Student: A methionine, exposed on one of the target's helices, sits in the middle of this site. The target is subunit IIA of a PTS lactose/cellobiose transporter from Roseburia, and the binder is a nanobody.

Target: MDHSEECMEMIANAGEAKTLALNALSLAGQGAFKEAEKVLQDSEDALNKAHAAHTKLLFCEAQEEDLKVTLLMMHAGDHLNSADTIKVLVEELIRVYKQTKKGEK

Starting nanobody: QVQLVETGGGLVQPGGSLKLSCAASGSLSDINIVGWYRQAPGKQRELVATMIGDLPIISEDSVKGRFTISRDNAKNTVYLQMNSLKPEDTAVYYCNALNENTGAKIYWGQGTQVTVSS

The predicted pose of the binder on its target:
């Protein structure tokens, strides 16, 4: 069974999620927290799409006794993991920026 | 923003060869994943070959040794060389592209028909 389109969706959406999260972080560093929250929500929406594609792949694996792991699948998984990690770090860093702004009087 | 257009399809006899071209309207230098898919009537579209960076990967066992994917970034073009064609290779062939580093959309061409018939 060919799962490459799920892999492409994982890669595309994970990449978008990473880019949007980093943009949100940049906005928060400039003090634009409202704009950062909007962009971070867009990042989360993209990340959810990447996870949906990954879930479809896992469902196919559970039903196939002879699923062969491909280099494209591994590559897609790397991008998803990277996006999950960056999202968590960006959320924490934005929290730090907000606390720093609060302390400036 | 990339538009992809496939050419080189047509009618060919079994054992013949075709070279498909996928011309991009934007720069492929930022595109890290390119691929060729095919869809026969009534079947799901399937990956035939892909390149991740400079690494070519032939995905279908039935085409290994017969098909070769390549790219020429200076010409913004992706190729699929198809040799020893068989009737079961009859399908619409699509190219696609993705920039995995910036979260770009998956770009698809409109497809080119390949018909292998005696």
């Amino acid at each position: 069974m060919d799962h490459s389109e799920e892999c492409m969706e994982m890669i595309a959406n994970a990449g978008e999620a990473k880019t949007l999260a980093l943009n949100a972080l940049s906005l928060a560093g400039q003090g634009a927290f409202k704009e950062a929250e909007k962009v971070l929500q867009d990042s989360e929406d993209a990340l959810n799409k990447a996870h949906a594609a990954h879930t479809k792949l896992l469902f196919c694996e559970a039903q196939e006794e002879d699923l062969k792991v491909t280099l494209l699948m591994m590559h897609a998984g790397d991008h998803l993991n990277s996006a999950d990690t960056i999202k968590v770090l960006v959320e924490e860093l934005i929290r730090v920026y907000k606390q720093t702004k609060k302390g400036e009087k | 923003q990339v538009q992809l257009v496939e050419t080189g399809g047509g009618l060919v006899q079994p054992g013949g060869s075709l070279k498909l071209s996928c011309a991009a309207s934007g720069s492929l230098s930022d595109i890290n994943i390119v691929g060729w898919y095919r869809q026969a009537p009534g079947k799901q579209r399937e990956l035939v070959a892909t390149m991740i960076g400079d690494l070519p990967i032939i995905s279908e066992d039935s085409v290994k040794g017969r098909f070769t994917i390549s790219r020429d970034n200076a010409k913004n073009t992706v190729y699929l060389q198809m040799n020893s064609l068989k009737p079961e290779d009859t399908a619409v062939y699509y190219c696609n592209a993705l920039n995995e580093n910036t979260g770009a959309k998956i770009y698809w061409g409109q497809g080119t028909q390949v018909t292998v018939s005696s």

How do they meet?

Tutor: Every structure and every shift in binding here is a computed prediction, with no laboratory measurement behind it. Numbering runs straight along each chain, without an antibody scheme. That methionine, Met8, and its neighbours Ile11 and Ala12 face hydrophobic binder side chains. Nearby, CDR3 reaches the target's His75 and His79, while the framework meets its Asp2, Ser4 and Glu5.

Student: Take the binder mutant Leu55Val/Gly103Arg. Leu55, in CDR2, has no lasting contact, and Gly103, in CDR3, grazes target Ala12, Gly15 and Glu16. What happens?

Tutor: It gives a predicted loss, with no reliable placement on the target. Arginine may be too bulky so close to the helix, but the two changes can't be separated.

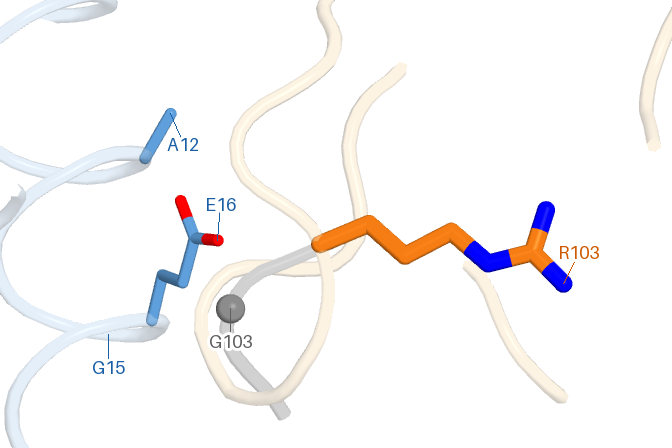
Gly103Arg by target Ala12, Gly15 and Glu16, with old side chains gray, new ones orange and target residues blue. Each close-up shows one of several predicted models, with close polar atoms joined by dashes; a bond that most other predictions lack is treated as absent in the text.

Student: What about Lys105Glu? This CDR3 lysine makes no steady contact.

Tutor: That is a predicted gain, and it enters the parent sequence, the best design so far, on which each mutant is built. Glutamate makes no steady contact either, so contacts don't explain the result.

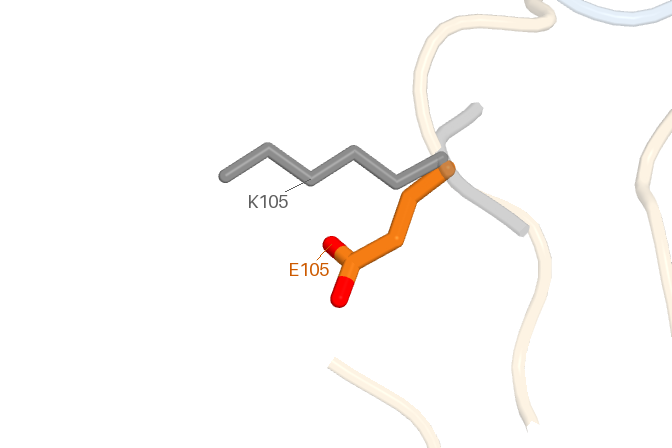
Lys105Glu, with no target residue near enough to draw.

Student: In CDR1, Ile33 rests against target Met8 and Ile11. How does Ile33Leu do?

Tutor: The prediction is essentially unchanged, so isoleucine stays. Leucine keeps Met8 and trades Ile11 for target Leu72. Binder Glu100 picks up Ile11, while binder Trp108 leaves target Glu5. Either hydrophobic shape seems to fit.

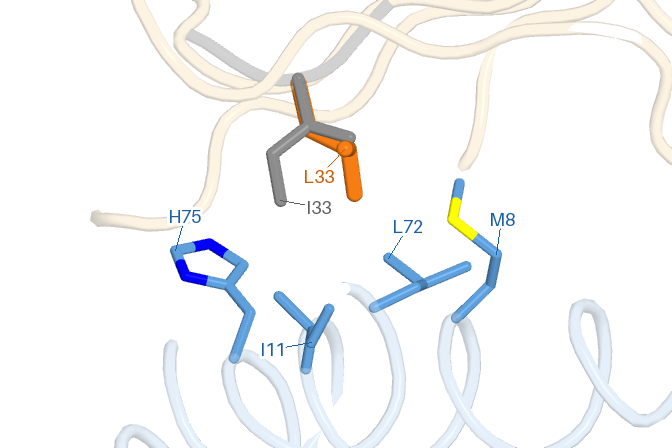
Ile33Leu among target Met8, Ile11, Leu72 and His75.

Student: Ile106, in CDR3, lies against target Met8, Glu9 and Ala12. And Ile106Arg?

Tutor: A large predicted loss follows, and the complex becomes uncertain. Despite the acidic Glu9 nearby, this spot probably suits a compact nonpolar group better than a long charged one.

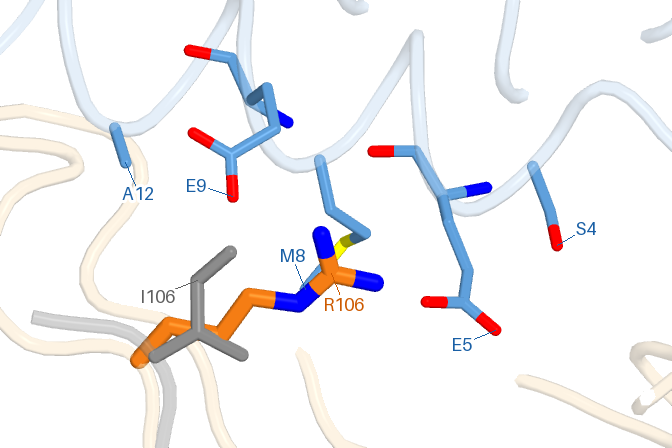
Ile106Arg overlaid on the parent's pose, by target Ser4, Glu5, Met8, Glu9 and Ala12.

Student: Glu100, also in CDR3, hydrogen-bonds to target His75 and His79 and nestles against both. What does Glu100Lys do?

Tutor: The predicted loss is large, with no dependable pose. A carboxylate can accept hydrogen bonds from histidines, whereas charged lysine only donates them, so the pairing is probably spoiled.

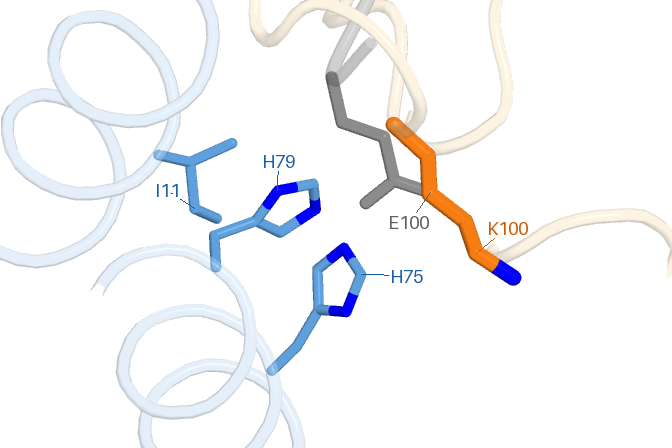
Glu100Lys near target Ile11, His75 and His79.

Student: How about Ile57Tyr, where the CDR2 isoleucine touches target Leu71?

Tutor: It brings a large predicted loss and no convincing arrangement of the chains. Isoleucine against leucine is a simple hydrophobic fit, which a broad ring may be unable to copy.

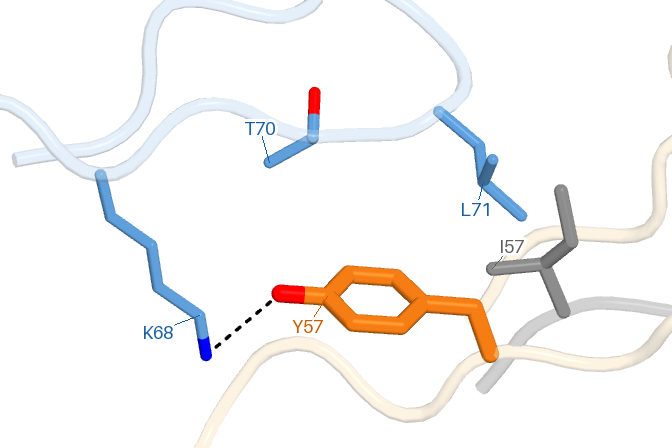
Ile57Tyr beside target Lys68, Thr70 and Leu71.

Student: Consider Ile57Leu/Leu98Phe. Ile57 meets target Leu71, and Leu98, in CDR3, covers target Met8, Ile11 and Ala12.

Tutor: The pair suffers a large predicted loss, and docking is unresolved. Both changes preserve hydrophobicity, which suggests that shape matters, though either could be responsible.

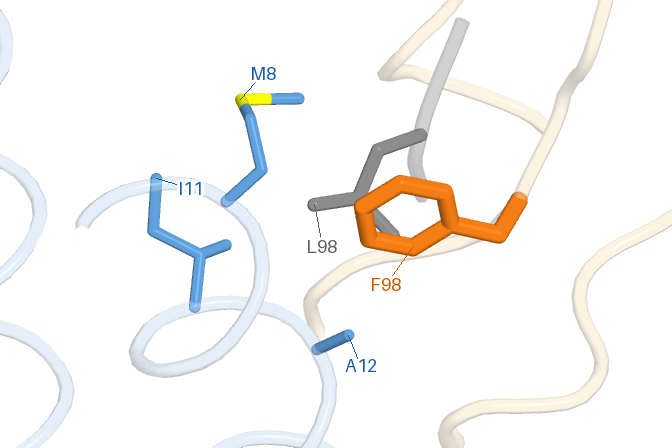
Leu98Phe facing target Met8, Ile11 and Ala12.

Student: And Ile52Gln/Gly103Arg? Ile52, in CDR2, leans on target His75, while Gly103 skims target Ala12, Gly15 and Glu16.

Tutor: Here too there is a large predicted loss without a trustworthy pose. Both mutants containing Arg103 lose ground, which casts suspicion on it, but making the contact with His75 polar could also cost something.

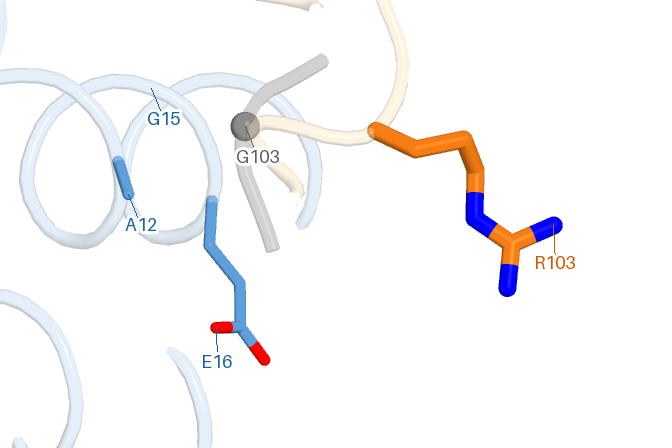
Gly103Arg next to target Ala12, Gly15 and Glu16.

Student: Gly53, in CDR2, has no regular partner on the target. What comes of Gly53Arg?

Tutor: A large predicted gain, so Arg53 joins Glu105 in the parent sequence. The arginine only brushes target His75. Elsewhere, binder Ala104 settles against target Glu16, and binder Tyr37 loses its hydrogen bond to target Ser4. These small shifts hardly account for so big an effect.

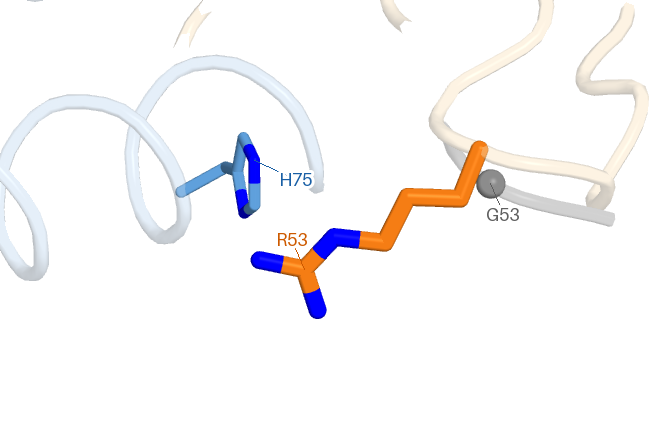
Gly53Arg near target His75.

Student: Next door, Asp54 also lacks a steady contact. What of Asp54Gly?

Tutor: There is no appreciable predicted change, and aspartate is retained. Glycine finds no partner either, so this side chain seems to contribute little.

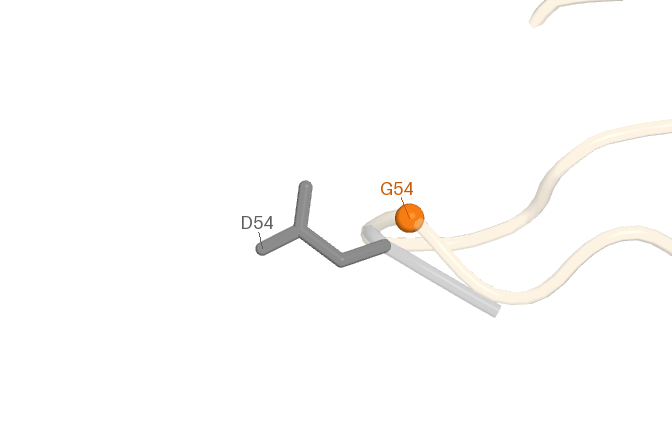
Asp54Gly, with no target residue within drawing range.

Student: Now Leu98Ala/Ile106Pro. Both original residues touch target Met8 and Ala12, with Leu98 also reaching Ile11 and Ile106 reaching Glu9.

Tutor: Together they produce a large predicted loss, leaving the binder's position unclear. Alanine removes hydrophobic bulk, and proline constrains the backbone and removes its amide hydrogen. Either might undo the packing around Met8.

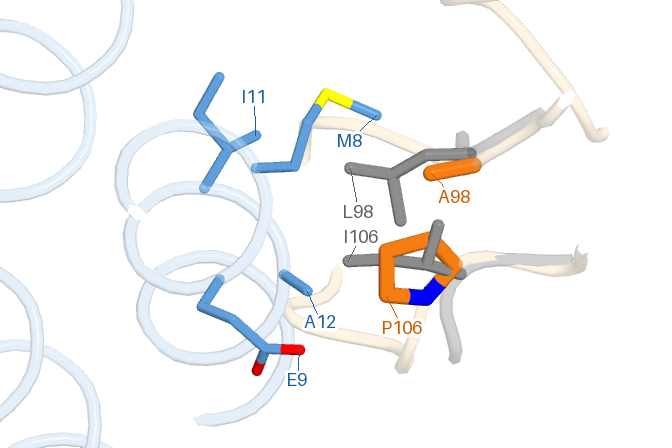
Leu98Ala/Ile106Pro overlaid on the parent's pose, by target Met8, Glu9, Ile11 and Ala12.

Student: In the present parent, Glu100 bonds to target His75 and His79 and presses against His79. How does Glu100His fare?

Tutor: The outcome is a large predicted loss, with no settled pose. Histidine can form hydrogen bonds, but its ring lacks the negative charge and probably cannot bridge both partners as glutamate does.

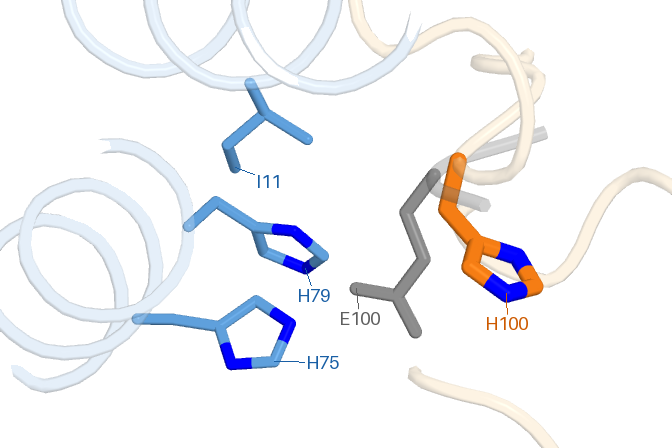
Glu100His overlaid on the parent's pose, near target Ile11, His75 and His79.

Student: What about Gly103Val alone, at the glycine grazing target Ala12, Gly15 and Glu16?

Tutor: That single change causes a large predicted loss, and no credible complex emerges. The loop may pass too near the helix for a side chain, or need a backbone conformation that favors glycine. A faint contact need not mean spare room.

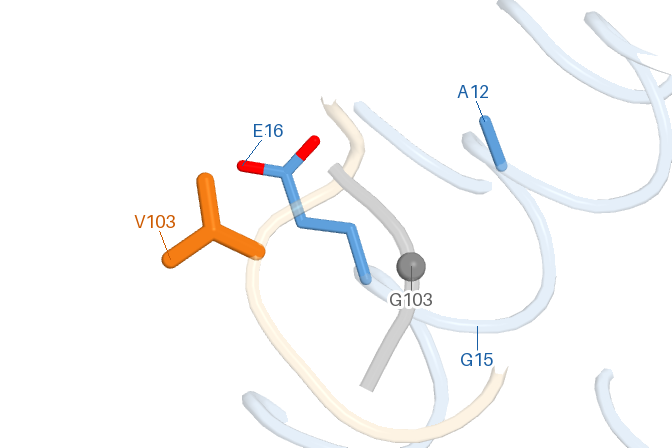
Gly103Val overlaid on the parent's pose, by target Ala12, Gly15 and Glu16.

Student: Take Ile31Lys/Ala104Gly. Ile31, in CDR1, has no stable contact. Ala104, in CDR3, touches target Glu16 and makes a backbone-to-backbone hydrogen bond with target Ala12.

Tutor: This yields a predicted gain, and both changes pass into the parent sequence. Lys31 has no stable contact either. Gly104 keeps the backbone bond but gives up Glu16, and binder Glu100 again rests against target His75. Glycine may help the loop settle, though neither change can claim the credit alone.

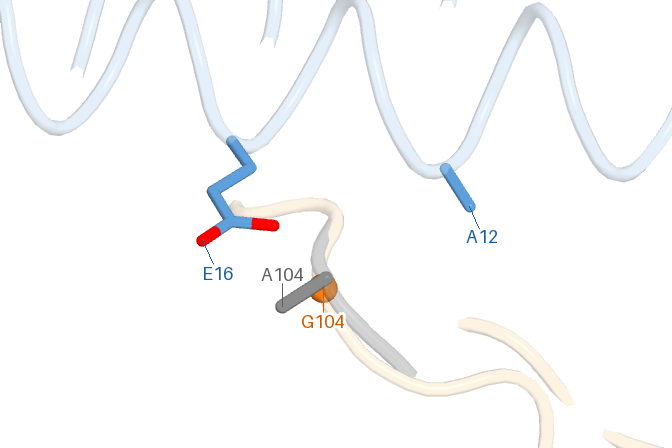
Ala104Gly beside target Ala12 and Glu16.

Student: With Glu100 now bonded to and lying against both target histidines, what does Glu100Gln do?

Tutor: It registers a predicted loss, milder than with lysine or histidine. Glutamine keeps both hydrogen bonds and the packing with His79, but loses the packing with His75. I infer that glutamate's shape preserves the bonds and its charge adds something more.

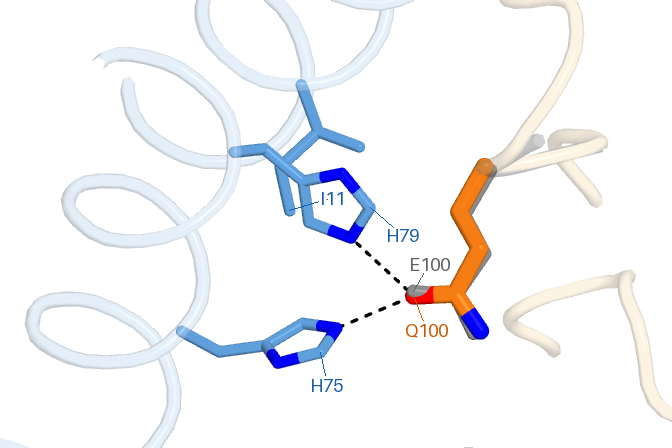
Glu100Gln with target Ile11, His75 and His79.

Student: Arg53 just brushes target His75. What happens with the reversal, Arg53Gly?

Tutor: The prediction barely moves, and the parent keeps arginine. Glycine has no steady contact, while binder Asp61 gains a salt bridge to target Lys68. Arginine's earlier benefit apparently depends on the surrounding sequence, so it is doubtful as an anchor.

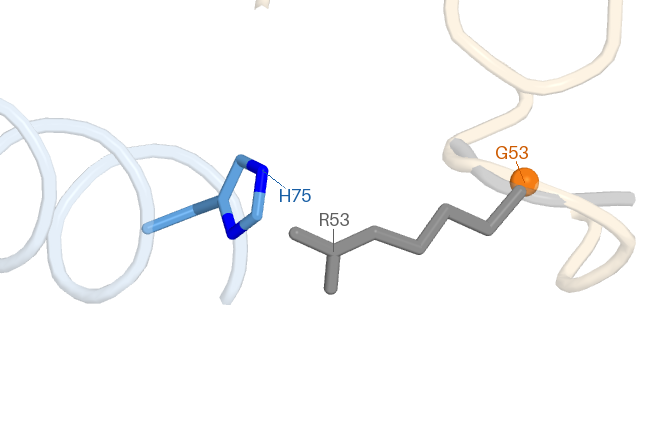
Arg53Gly near target His75.

Student: And Ile106Trp, replacing the isoleucine against target Met8, Glu9 and Ala12?

Tutor: A large predicted loss results. Tryptophan still touches Met8 and Ala12, but not Glu9. Binder Tyr37 and Trp108 both stop packing against target Glu5, and binder Glu100 against target His75. The big ring seems to pry neighbouring contacts apart.

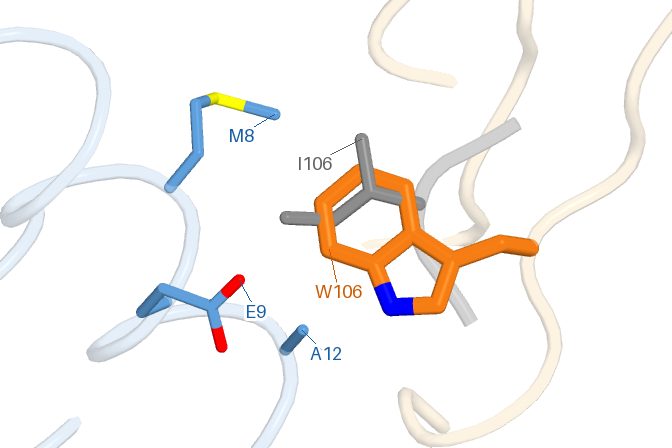
Ile106Trp against target Met8, Glu9 and Ala12.

Student: Gly104 bonds through its backbone to target Ala12. What follows from Gly104Ile?

Tutor: The model gives a large predicted loss and cannot place the binder with assurance. Alanine and glycine both allow that bond, so a bulky branched side chain probably keeps the backbones apart.

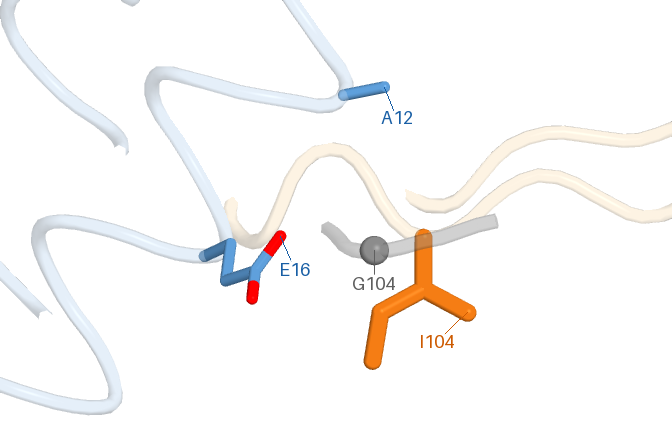
Gly104Ile overlaid on the parent's pose, by target Ala12 and Glu16.

Student: How about Gly103Leu? The glycine now lightly touches target Ile11, Ala12, Gly15 and Glu16.

Tutor: It shows a large predicted loss, again without a reliable pose. Leucine branches farther from the backbone than valine yet also fails, suggesting that the difficulty is having a sizeable side chain here at all.

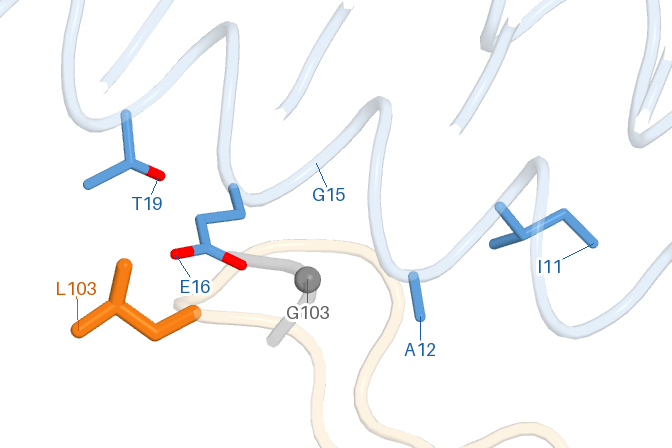
Gly103Leu among target Ile11, Ala12, Gly15, Glu16 and Thr19.

Student: Which design comes out best overall?

Tutor: The one carrying Ile31Lys/Gly53Arg/Ala104Gly/Lys105Glu, which shows a large predicted gain over the start and a confidently modelled interface.

Its sequence is: QVQLVETGGGLVQPGGSLKLSCAASGSLSDKNIVGWYRQAPGKQRELVATMIRDLPIISEDSVKGRFTISRDNAKNTVYLQMNSLKPEDTAVYYCNALNENTGGEIYWGQGTQVTVSS

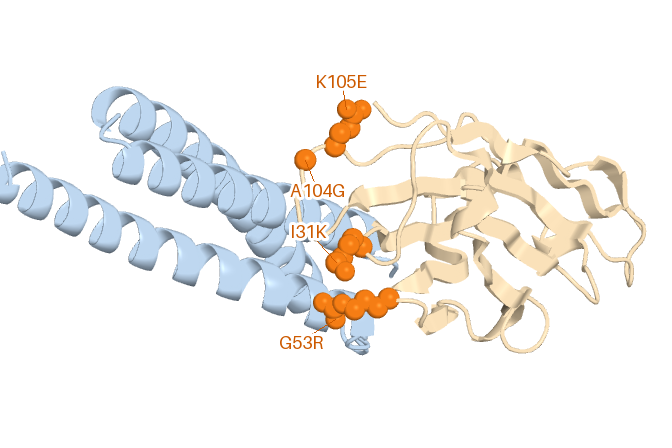
The whole final complex, with the target pale blue, the binder pale orange and side chains differing from the start as orange spheres.

Student: So what does this target want from a binder?

Tutor: The predictions favor medium-sized aliphatic side chains around target Met8, Ile11 and Ala12: binder Leu98, Ile106, and isoleucine or leucine at 33. Binder Ile57 covers target Leu71, and Ile52 meets target His75. At binder position 100 they favor glutamate, bridging target His75 and His79.

They also favor a CDR3 that lies close to the helix, with glycine at 103, glycine or alanine at 104, and backbone hydrogen bonds from binder Thr102 to target Glu16 and Thr19 and from Gly104 to target Ala12. The framework completes the modelled interface, though no mutant tests it. Its Arg45 forms a salt bridge with target Glu5, and its Tyr37, Glu46, Leu47 and Trp108 line up along target Asp2, Ser4 and Glu5.

The gains come from the margins of this interface, for reasons the contacts leave largely unexplained. Within it, the predictions argue against bulk at binder positions 103 and 104, arginine or tryptophan at 106, tyrosine at 57, and giving up the negative charge at 100.